Nanobody swaps against the sulfur carrier protein ThiS

The target is the sulfur carrier protein ThiS from Alphaproteobacteria. All structures and binding outcomes here are computed, not measured, and any of them may be mistaken.

Target sequence: MTQNKIQVFINGKKKTFDKQNNLQTLLKDLKISNNGIAIEINCSVIPKSQYKNTFLQNNDKIEIVQFIGGG

Starting nanobody, the first parent, numbered sequentially along the chain: QVQLQESGGGLVQAGGSLRLSCAASGRTERIHAMGWYRQAPGKERELVATIIRGGGTIYADSVRGRFTIARDNAKNTVYLQMNSLNPEDTAVYYCNAYTFESSRSGFDQYWGQGTQVTVSS

A model of the two together, with the target as the first chain:
């Protein structure tokens, strides 16, 4: 059903996402590993320990930064 | 393209402070994060601090509580306030900008020339 579909902004680019899925699922969809990244949602940095407990809302603004050298 | 210009490095005694500046020019509207890396002789370049477009900050554990990153959006400039410096902070500090290139569907990184920070005992 499409009723669970929301629009989010990832580094300024709109993406359709199923609101029942968590932030970890978003990273898998984008093929981004948890290593060497930071994620900000609506001006707040999300700890890696919270990725599986973090869910998105329509029009969330997500910034993903990948660091050189891992981390 | 984004160009980065660092300043503020130098020689300081242990326990002292320095403030680094990095001014960005060019296509600065594309910047998603700015920050600082450092590289000591014989070591790999490591993240020191970053500030993300929405204002969130990330610090390396080794500098947390001693260094503060801040941004002046009007000047497209980030600052690194370094307090309680010790000799292990000696390194070349590089400004970094993380940008999104929509035409390439990817991210690019831009680097400054580096500024030397030397902490004497």
């Amino acid at each position: 059903m499409t009723q669970n579909k929301i629009q989010v902004f990832i580094n300024g680019k709109k993406k359709t996402f199923d609101k029942q899925n968590n932030l970890q699922t978003l990273l898998k969809d984008l093929k981004i590993s948890n290593n060497g990244i930071a994620i900000e949602i609506n001006c707040s940095v999300i700890p890696k320990s919270q990725y599986k407990n973090t869910f998105l809302q329509n029009n969330d603004k997500i910034e993903i930064v990948q660091f050189i050298g891992g981390g | 393209q984004v160009q980065l210009q660092e300043s503020g490095g130098g020689l300081v005694q242990a326990g002292g402070s320095l403030r680094l500046s990095c001014a960005a020019s060019g296509r600065t509207e594309r910047i998603h994060a700015m920050g600082w890396y450092r590289q000591a002789p014989g070591k790999e370049r490591e993240l020191v601090a970053t500030i993300i477009r929405g204002g969130g900050t990330i610090y390396a554990d080794s500098v947390r509580g001693r260094f503060t990153i801040a941004r002046d959006n009007a000047k497209n400039t980030v600052y690194l306030q370094m307090n309680s410096l010790n000799p292990e902070d000696t390194a070349v500090y590089y400004c970094n900008a993380y940008t999104f290139e929509s035409s390439r569907s990817g991210f690019d990184q831009y680097w400054g020339q580096g500024t030397q920070v030397t902490v004497s005992s």

1. Is binding to the target predicted to be preserved, improved, or reduced following the swap I58->F? Reduced, by a plain margin, so the parent stays as it is. I58 sits in the binder's CDR2 loop, where it packs against the target's A38, V45 and F67. With F58 the model no longer settles on a reliable placement, so there are no new contacts to read. Phenylalanine is as greasy as isoleucine but larger, and the extra size may be what fits poorly.

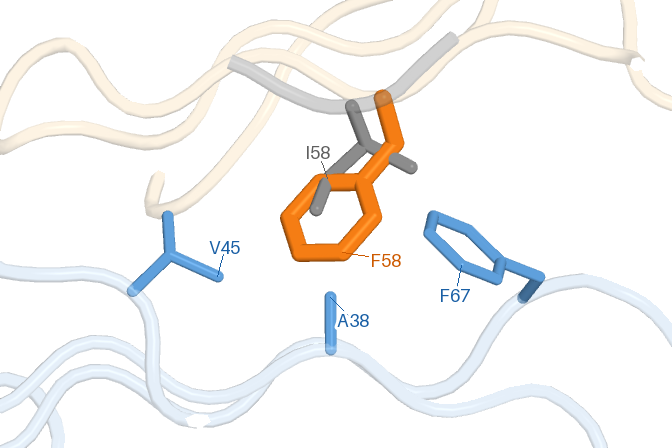
Close-up of I58->F, with the old side chain in gray, the new one in orange and the target's A38, V45 and F67 in blue. Throughout, dashed lines are the polar contacts of just the one model drawn; some don't hold up in repeat predictions, and the text doesn't count them.

2. Would ordering H32->Q, G54->V and G55->W together give me a better binder than I have now? No, a much worse binder is predicted, and the parent is unchanged. In CDR1, H32 packs on the target's N11 and hydrogen-bonds to E63. In CDR2, G54 and G55 each offer a backbone hydrogen bond to E40. The modelled complex becomes too uncertain to show what replaces these. A side chain as large as tryptophan may find no room where glycine had none, but the trial cannot say which of the three swaps does the harm.

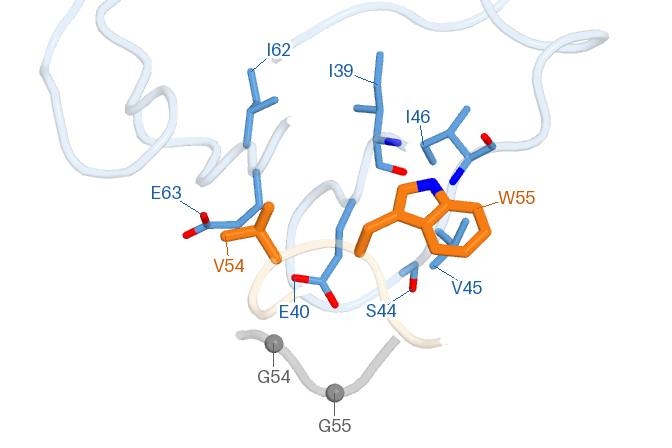
Close-up of G54->V and G55->W laid onto the earlier design's pose, with the target's I39, E40, S44, V45, I46, I62 and E63.

3. Should I52->Y be considered a gain-of-binding variant? No, it is predicted to lose binding, and heavily; I52 stays in the parent. This CDR2 residue packs on the target's E40, E63 and V65. Once tyrosine replaces it, the prediction offers no dependable pose. Tyrosine brings a ring and also a polar hydroxyl, and that hydroxyl may be unwelcome where isoleucine shows only greasy surface.

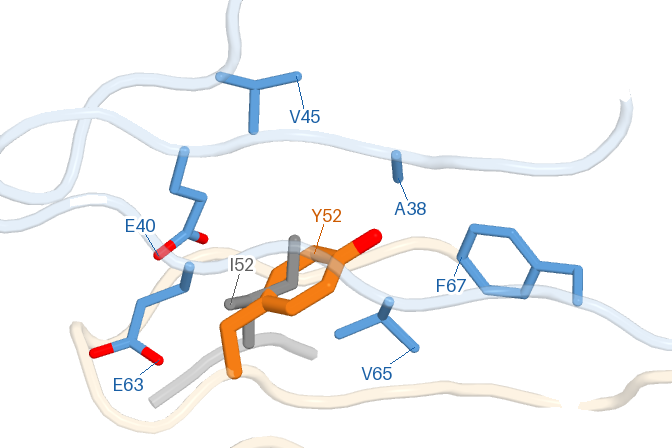
Close-up of I52->Y, with the target's A38, E40, V45, E63, V65 and F67.

4. If you tried H32->R, I52->K and Y98->S together in the binder, what outcome for binding would you anticipate? A decline, and a large one by prediction, so none of the three is kept. H32 contacts the target's N11 and E63, I52 packs on E40, E63 and V65, and Y98, in CDR3, packs on V65 and Q66. The new arrangement cannot be placed with confidence. Two added positive charges near acidic E40 and E63 might sound helpful, but losing the greasy surface of I52 may cost more. The swaps came together, so this stays a guess.

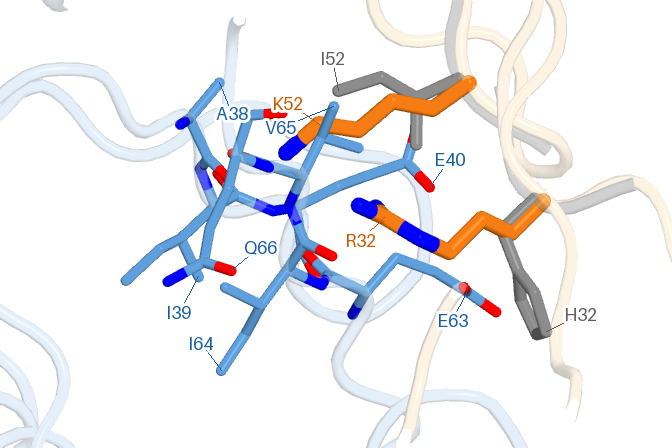
Close-up of H32->R and I52->K laid onto the earlier design's pose, with the target's A38, I39, E40, E63, I64, V65 and Q66.

5. Could G56->R give the binder a tighter hold on the target? No, a far looser hold is predicted, and the parent keeps its glycine. G56 lies in CDR2 and makes a backbone hydrogen bond to the target's E40. With R56 the model loses a trustworthy pose. Arginine's charge is opposite to that of E40, yet its long side chain probably needs more space than this spot allows.

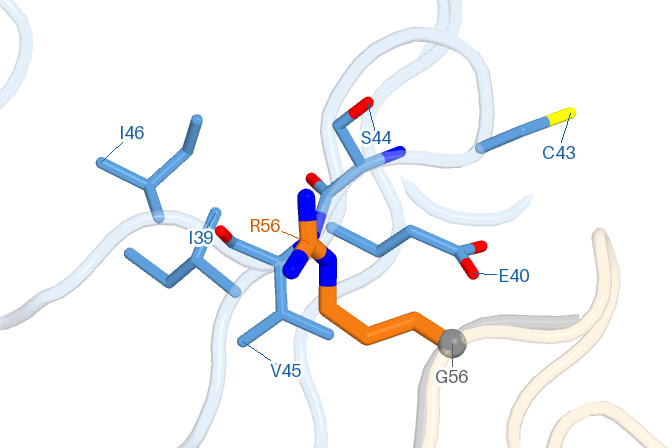
Close-up of G56->R laid onto the earlier design's pose, with the target's I39, E40, C43, S44, V45 and I46.

6. Could you be kind and say whether after T57->M the binder is expected to attach to the target better than before? No, about as before, so the parent does not change. T57 is a CDR2 residue that only grazes the target's V45, and M57 does the same. Elsewhere, the binder's F107 picks up packing on I64. The likely reason for so little effect is that position 57 lies at the margin of the contact, where a greasier side chain finds little to touch.

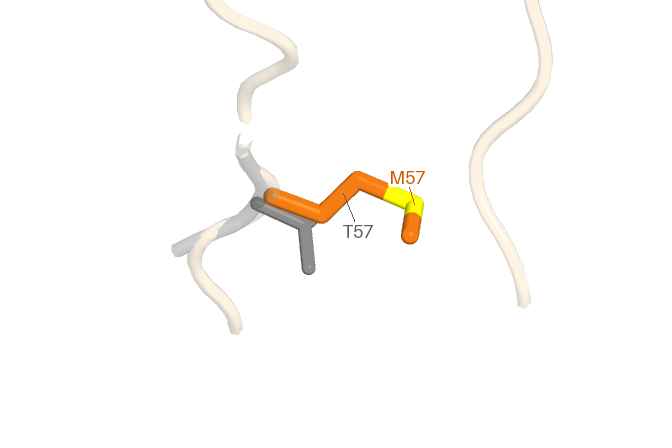
Close-up of T57->M, where no target residue is close enough to be drawn.

7. Is binding to the target predicted to be preserved, improved, or reduced following G55->K? Reduced, by a large margin; the parent keeps G55. This CDR2 glycine gives a backbone hydrogen bond to the target's E40. After the swap the complex is not modelled firmly enough to say whether that bond survives. Lysine could in principle pair with the acidic E40, so charge alone does not predict the result; the added bulk is the likelier problem.

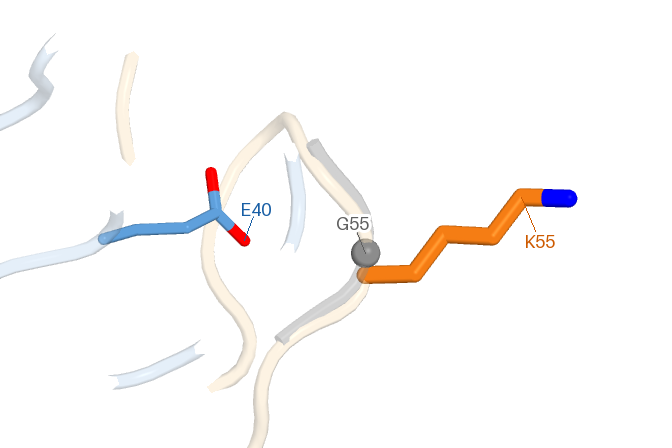
Close-up of G55->K, with the target's E40.

8. Would ordering Q109->Y give me a better binder than I have now? Yes, a better binder is predicted, and Y109 is carried forward in the new parent. Q109, in CDR3, uses its side chain to hydrogen-bond to the backbone of the target's Q66 and packs on I68. Y109 keeps both contacts and adds packing on Q66 itself. Tyrosine suits the place, it seems, because it joins a polar hydroxyl to a broad aromatic ring.

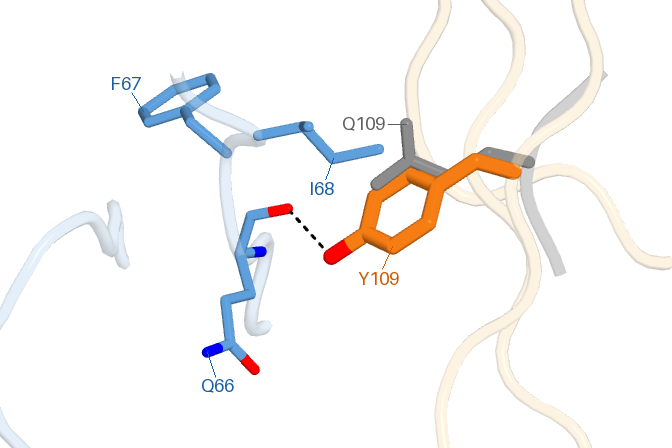
Close-up of Q109->Y, with the target's Q66, F67 and I68.

9. Should I58->F, now tried beside Y109, be considered a gain-of-binding variant? No, it is again predicted to lose binding, by a plain margin, and I58 stays. In this parent I58 packs on the target's A38 and F67. This time the pose is readable: F58 holds both and adds V45, while the binder's Y98 gains a hydrogen bond to the backbone of Q66. The contacts therefore do not explain the loss. A poor fit for the larger ring remains possible.

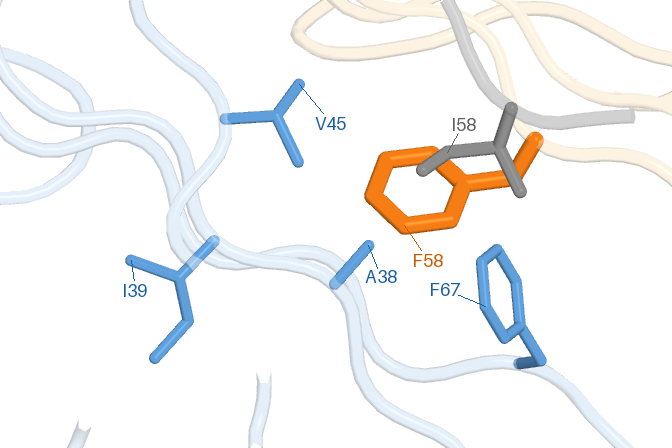
Close-up of I58->F in the parent with Y109, with the target's A38, I39, V45 and F67.

10. If you tried G54->L, Y98->D and F107->K together in the binder, what outcome for binding would you anticipate? Essentially no change, by prediction, and the parent is kept. In CDR2, L54 retains the backbone hydrogen bond to the target's E40 and packs on E40, N42, C43 and K61. In CDR3, Y98 gives up a hydrogen bond to the backbone of I64 and its packing on V65, leaving D98 with only faint contacts. F107 had packed on Q66, and K107 holds nothing steadily. The binder's R53 gains a salt bridge with E63. Gains in CDR2 may offset losses in CDR3, though the trio cannot be pulled apart.

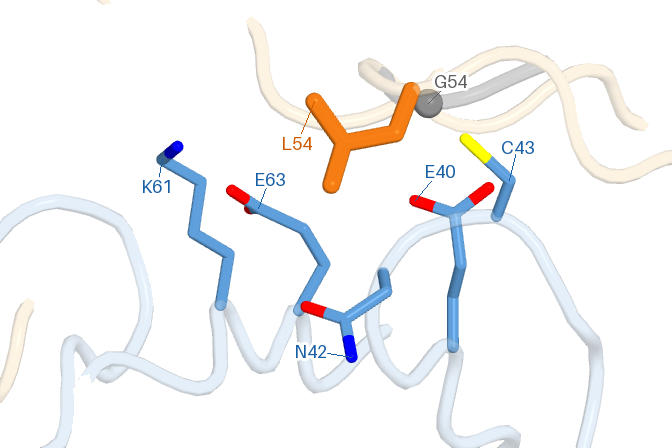
Close-up of G54->L, with the target's E40, N42, C43, K61 and E63.

11. Could H32->R, this time alone, give the binder a tighter hold on the target? Yes, a much tighter hold is predicted, and the parent now carries R32 and Y109. H32, in CDR1, packs on the target's N11, hydrogen-bonds to its backbone and also hydrogen-bonds to E63. R32 keeps the packing on N11, drops the bond to its backbone, and forms a salt bridge with E63. The attraction of full opposite charges is the probable source of the gain.

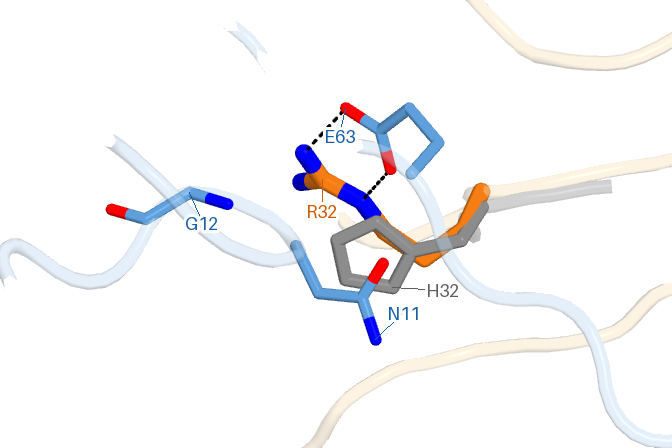
Close-up of H32->R, with the target's N11, G12 and E63.

12. Could you be kind and say whether after G56->Y the binder is predicted to attach to the target better than before? No, it attaches far less well, so G56 remains. Y56 keeps the glycine's backbone hydrogen bond to the target's E40 and even packs on E40 and V45. Around it, though, I52 loses E63, and I58 loses A38 and V45. New contacts from R32 to the backbone of N11, and from Y98 to Q66 and F67, do not make up for this. The bulky tyrosine probably pushes its CDR2 neighbors out of place.

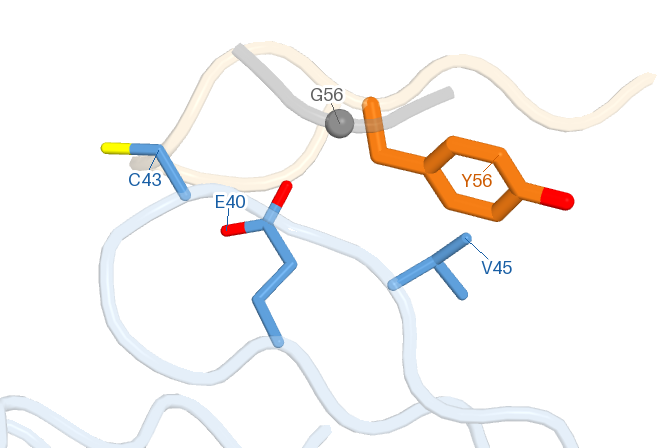
Close-up of G56->Y, with the target's E40, C43 and V45.

13. Is binding to the target predicted to be preserved, improved, or reduced following Y98->I? Preserved, so the parent stands. Y98, in CDR3, hydrogen-bonds to the backbone of the target's I64 and packs on V65; I98 packs on F67 instead. Other binder residues shift too: R32 bonds to the backbone of N11, F100 packs on I32 and S102 hydrogen-bonds to K13, while I58 loses A38 and V45. Greasy contact and these gains seem roughly to balance what is lost.

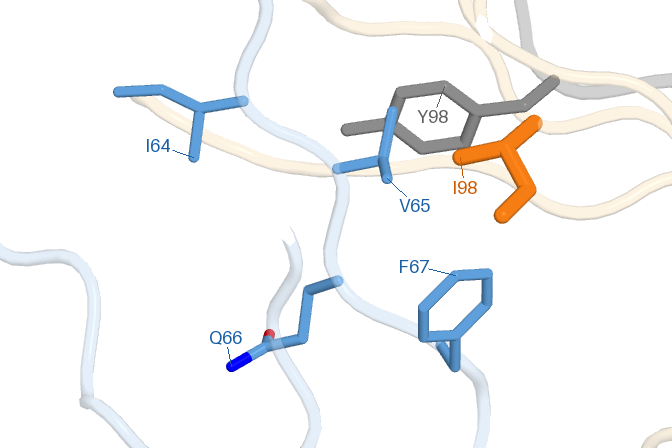
Close-up of Y98->I, with the target's I64, V65, Q66 and F67.

14. Would ordering I52->F, G56->A and Y98->I together give me a better binder than I have now? Yes, a better binder is predicted, and all three join R32 and Y109 in the parent. F52 packs on the target's E40, E63 and V65, as I52 did, and adds A38, I39 and V45. A56 keeps the backbone hydrogen bond to E40 and packs on E40, C43 and S44. I98 packs on V65 and F67. The wider greasy ring at 52 plausibly helps. Since Y98->I alone changes little against this same parent, the gain likely needs I52->F, G56->A or both, but nothing separates those two.

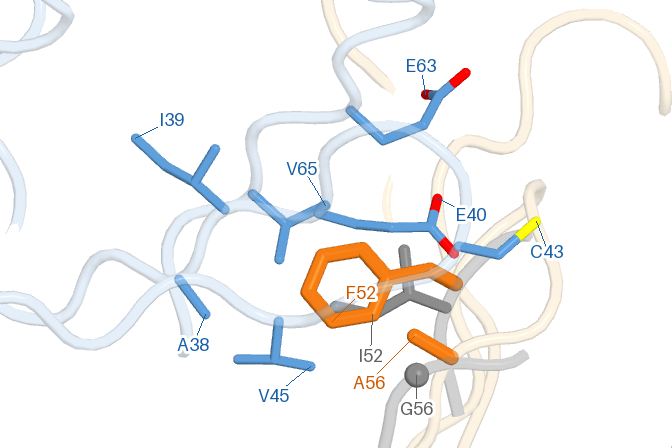
Close-up of I52->F and G56->A, with the target's A38, I39, E40, C43, V45, E63 and V65.

15. Should F52->R be considered a gain-of-binding variant? No, it is predicted to lose binding, plainly, and F52 stays. R52 makes a salt bridge with the target's E40 and packs on A38, V65 and F67, but it gives up I39, V45 and E63. The backbone hydrogen bonds from G54 and G55 to E40 vanish as well, as does the packing of L47 on F67. One new salt bridge apparently does not repay the lost greasy contact and backbone bonds.

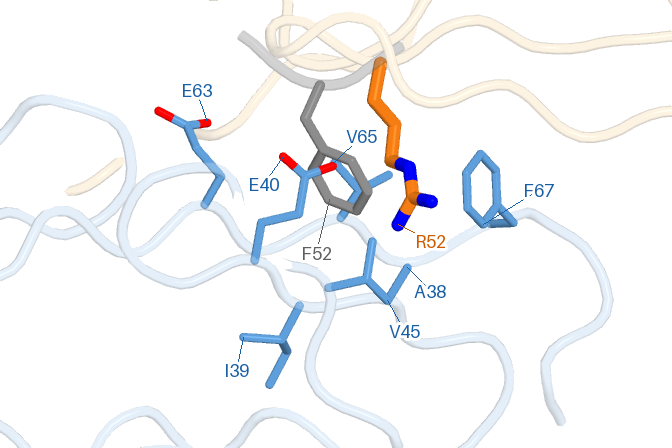
Close-up of F52->R, with the target's A38, I39, E40, V45, E63, V65 and F67.

16. If you tried F52->I, G54->S and I58->F together in the binder, what outcome for binding would you anticipate? A decline, large by prediction, so the parent is untouched. I52 packs only on the target's E40 and F67, far less than F52 reaches. S54 bonds to E40 through its side chain rather than its backbone. F58 gains A38, keeps V45 and loses F67. The binder's G55, R53 and L47 also drop their contacts with E40, E63 and F67. Reduced greasy surface at 52 may contribute, but the three swaps share the blame.

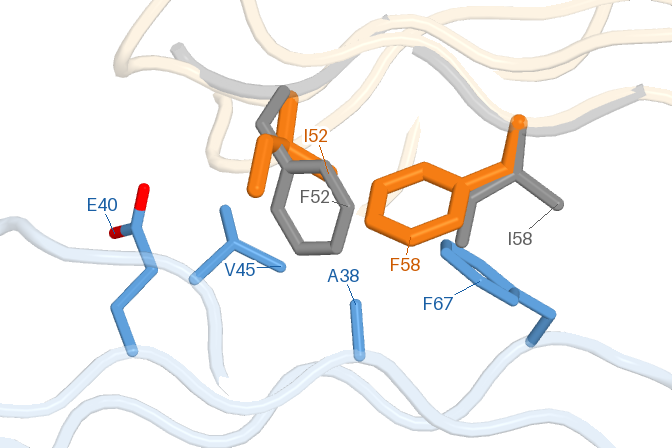
Close-up of F52->I and I58->F, the old binder laid onto the new pose, with the target's A38, E40, V45 and F67.

17. Could F100->I give the binder a tighter hold on the target? No, a looser hold is predicted, by a plain margin, and F100 stays. This CDR3 residue packs on the target's N11 and I32; I100 keeps N11 but loses I32. Nearby, S102 lets go of K13, S105 of the backbone of L30, and F107 of I32. Isoleucine is greasy too, so what is missing is probably the size of the aromatic ring.

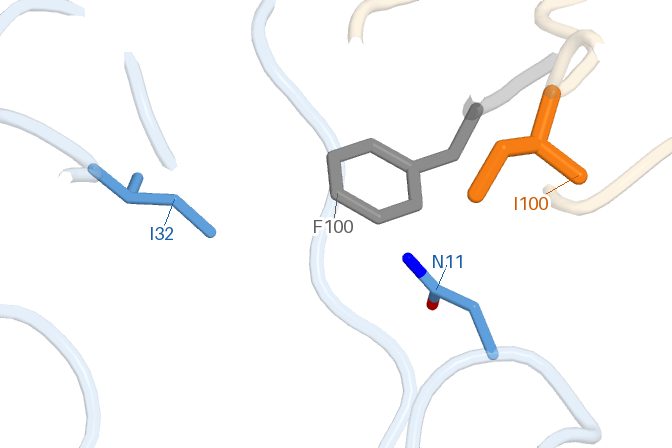
Close-up of F100->I, with the target's N11 and I32.

18. Could you be kind and say whether after F107->H the binder is predicted to attach to the target better than before? No, it attaches less well, plainly so, and F107 stays. In CDR3, F107 packs on the target's I32, I64, V65 and Q66. H107 forms hydrogen bonds to the backbone of I64 and Q66 but packs only on V65 and Q66. The histidine ring is smaller and more polar, and its new bonds seem not to pay for the greasy contact given up.

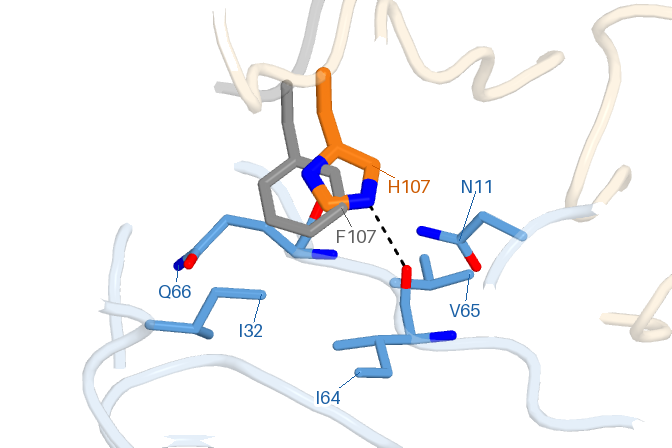
Close-up of F107->H, with the target's N11, I32, I64, V65 and Q66.

The best design by prediction is the parent from trial 14, carrying H32->R, I52->F, G56->A, Y98->I and Q109->Y. It is expected to bind far better than the starting nanobody.

Final nanobody sequence: QVQLQESGGGLVQAGGSLRLSCAASGRTERIRAMGWYRQAPGKERELVATIFRGGATIYADSVRGRFTIARDNAKNTVYLQMNSLNPEDTAVYYCNAITFESSRSGFDYYWGQGTQVTVSS

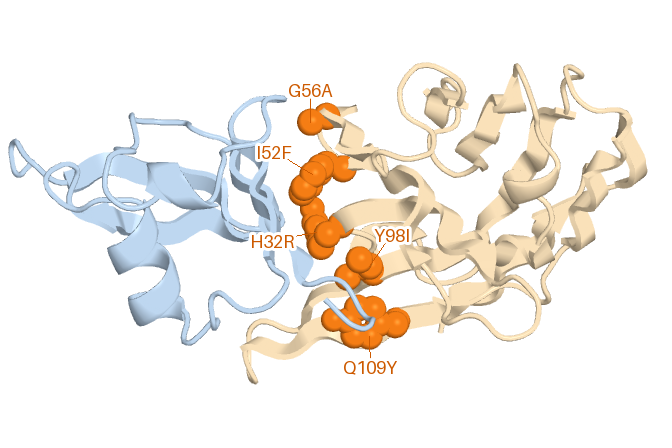
The whole final complex, with the target in pale blue, the binder in pale orange and the side chains that differ from the start as orange spheres.

What does this target want from a binder? The predictions favor opposite charge at one point and greasy, well-fitted surface around it. At 32, arginine suits the acidic E63. At 52, a large greasy ring looks best: phenylalanine arrives in a winning combination, while tyrosine and arginine each lose alone. At 109, tyrosine supplies both a ring and a hydrogen bond. At 100 and 107, phenylalanine is worth keeping in the final setting, since isoleucine and histidine respectively fall short.

The CDR2 stretch facing E40 calls for small residues. Position 55 favors glycine, and 56 accepts alanine within the winning set but not arginine or tyrosine. Position 54 is less clear, because its swaps were only tried in company, with mixed results. At 58, isoleucine is preferred, as phenylalanine loses both times it is tried alone.

Position 98 tolerates isoleucine, and 57 hardly matters. The main thing to avoid is adding positive charge near E40 simply because E40 is acidic: at 52, 55 and 56, single swaps to arginine or lysine are all predicted to weaken binding.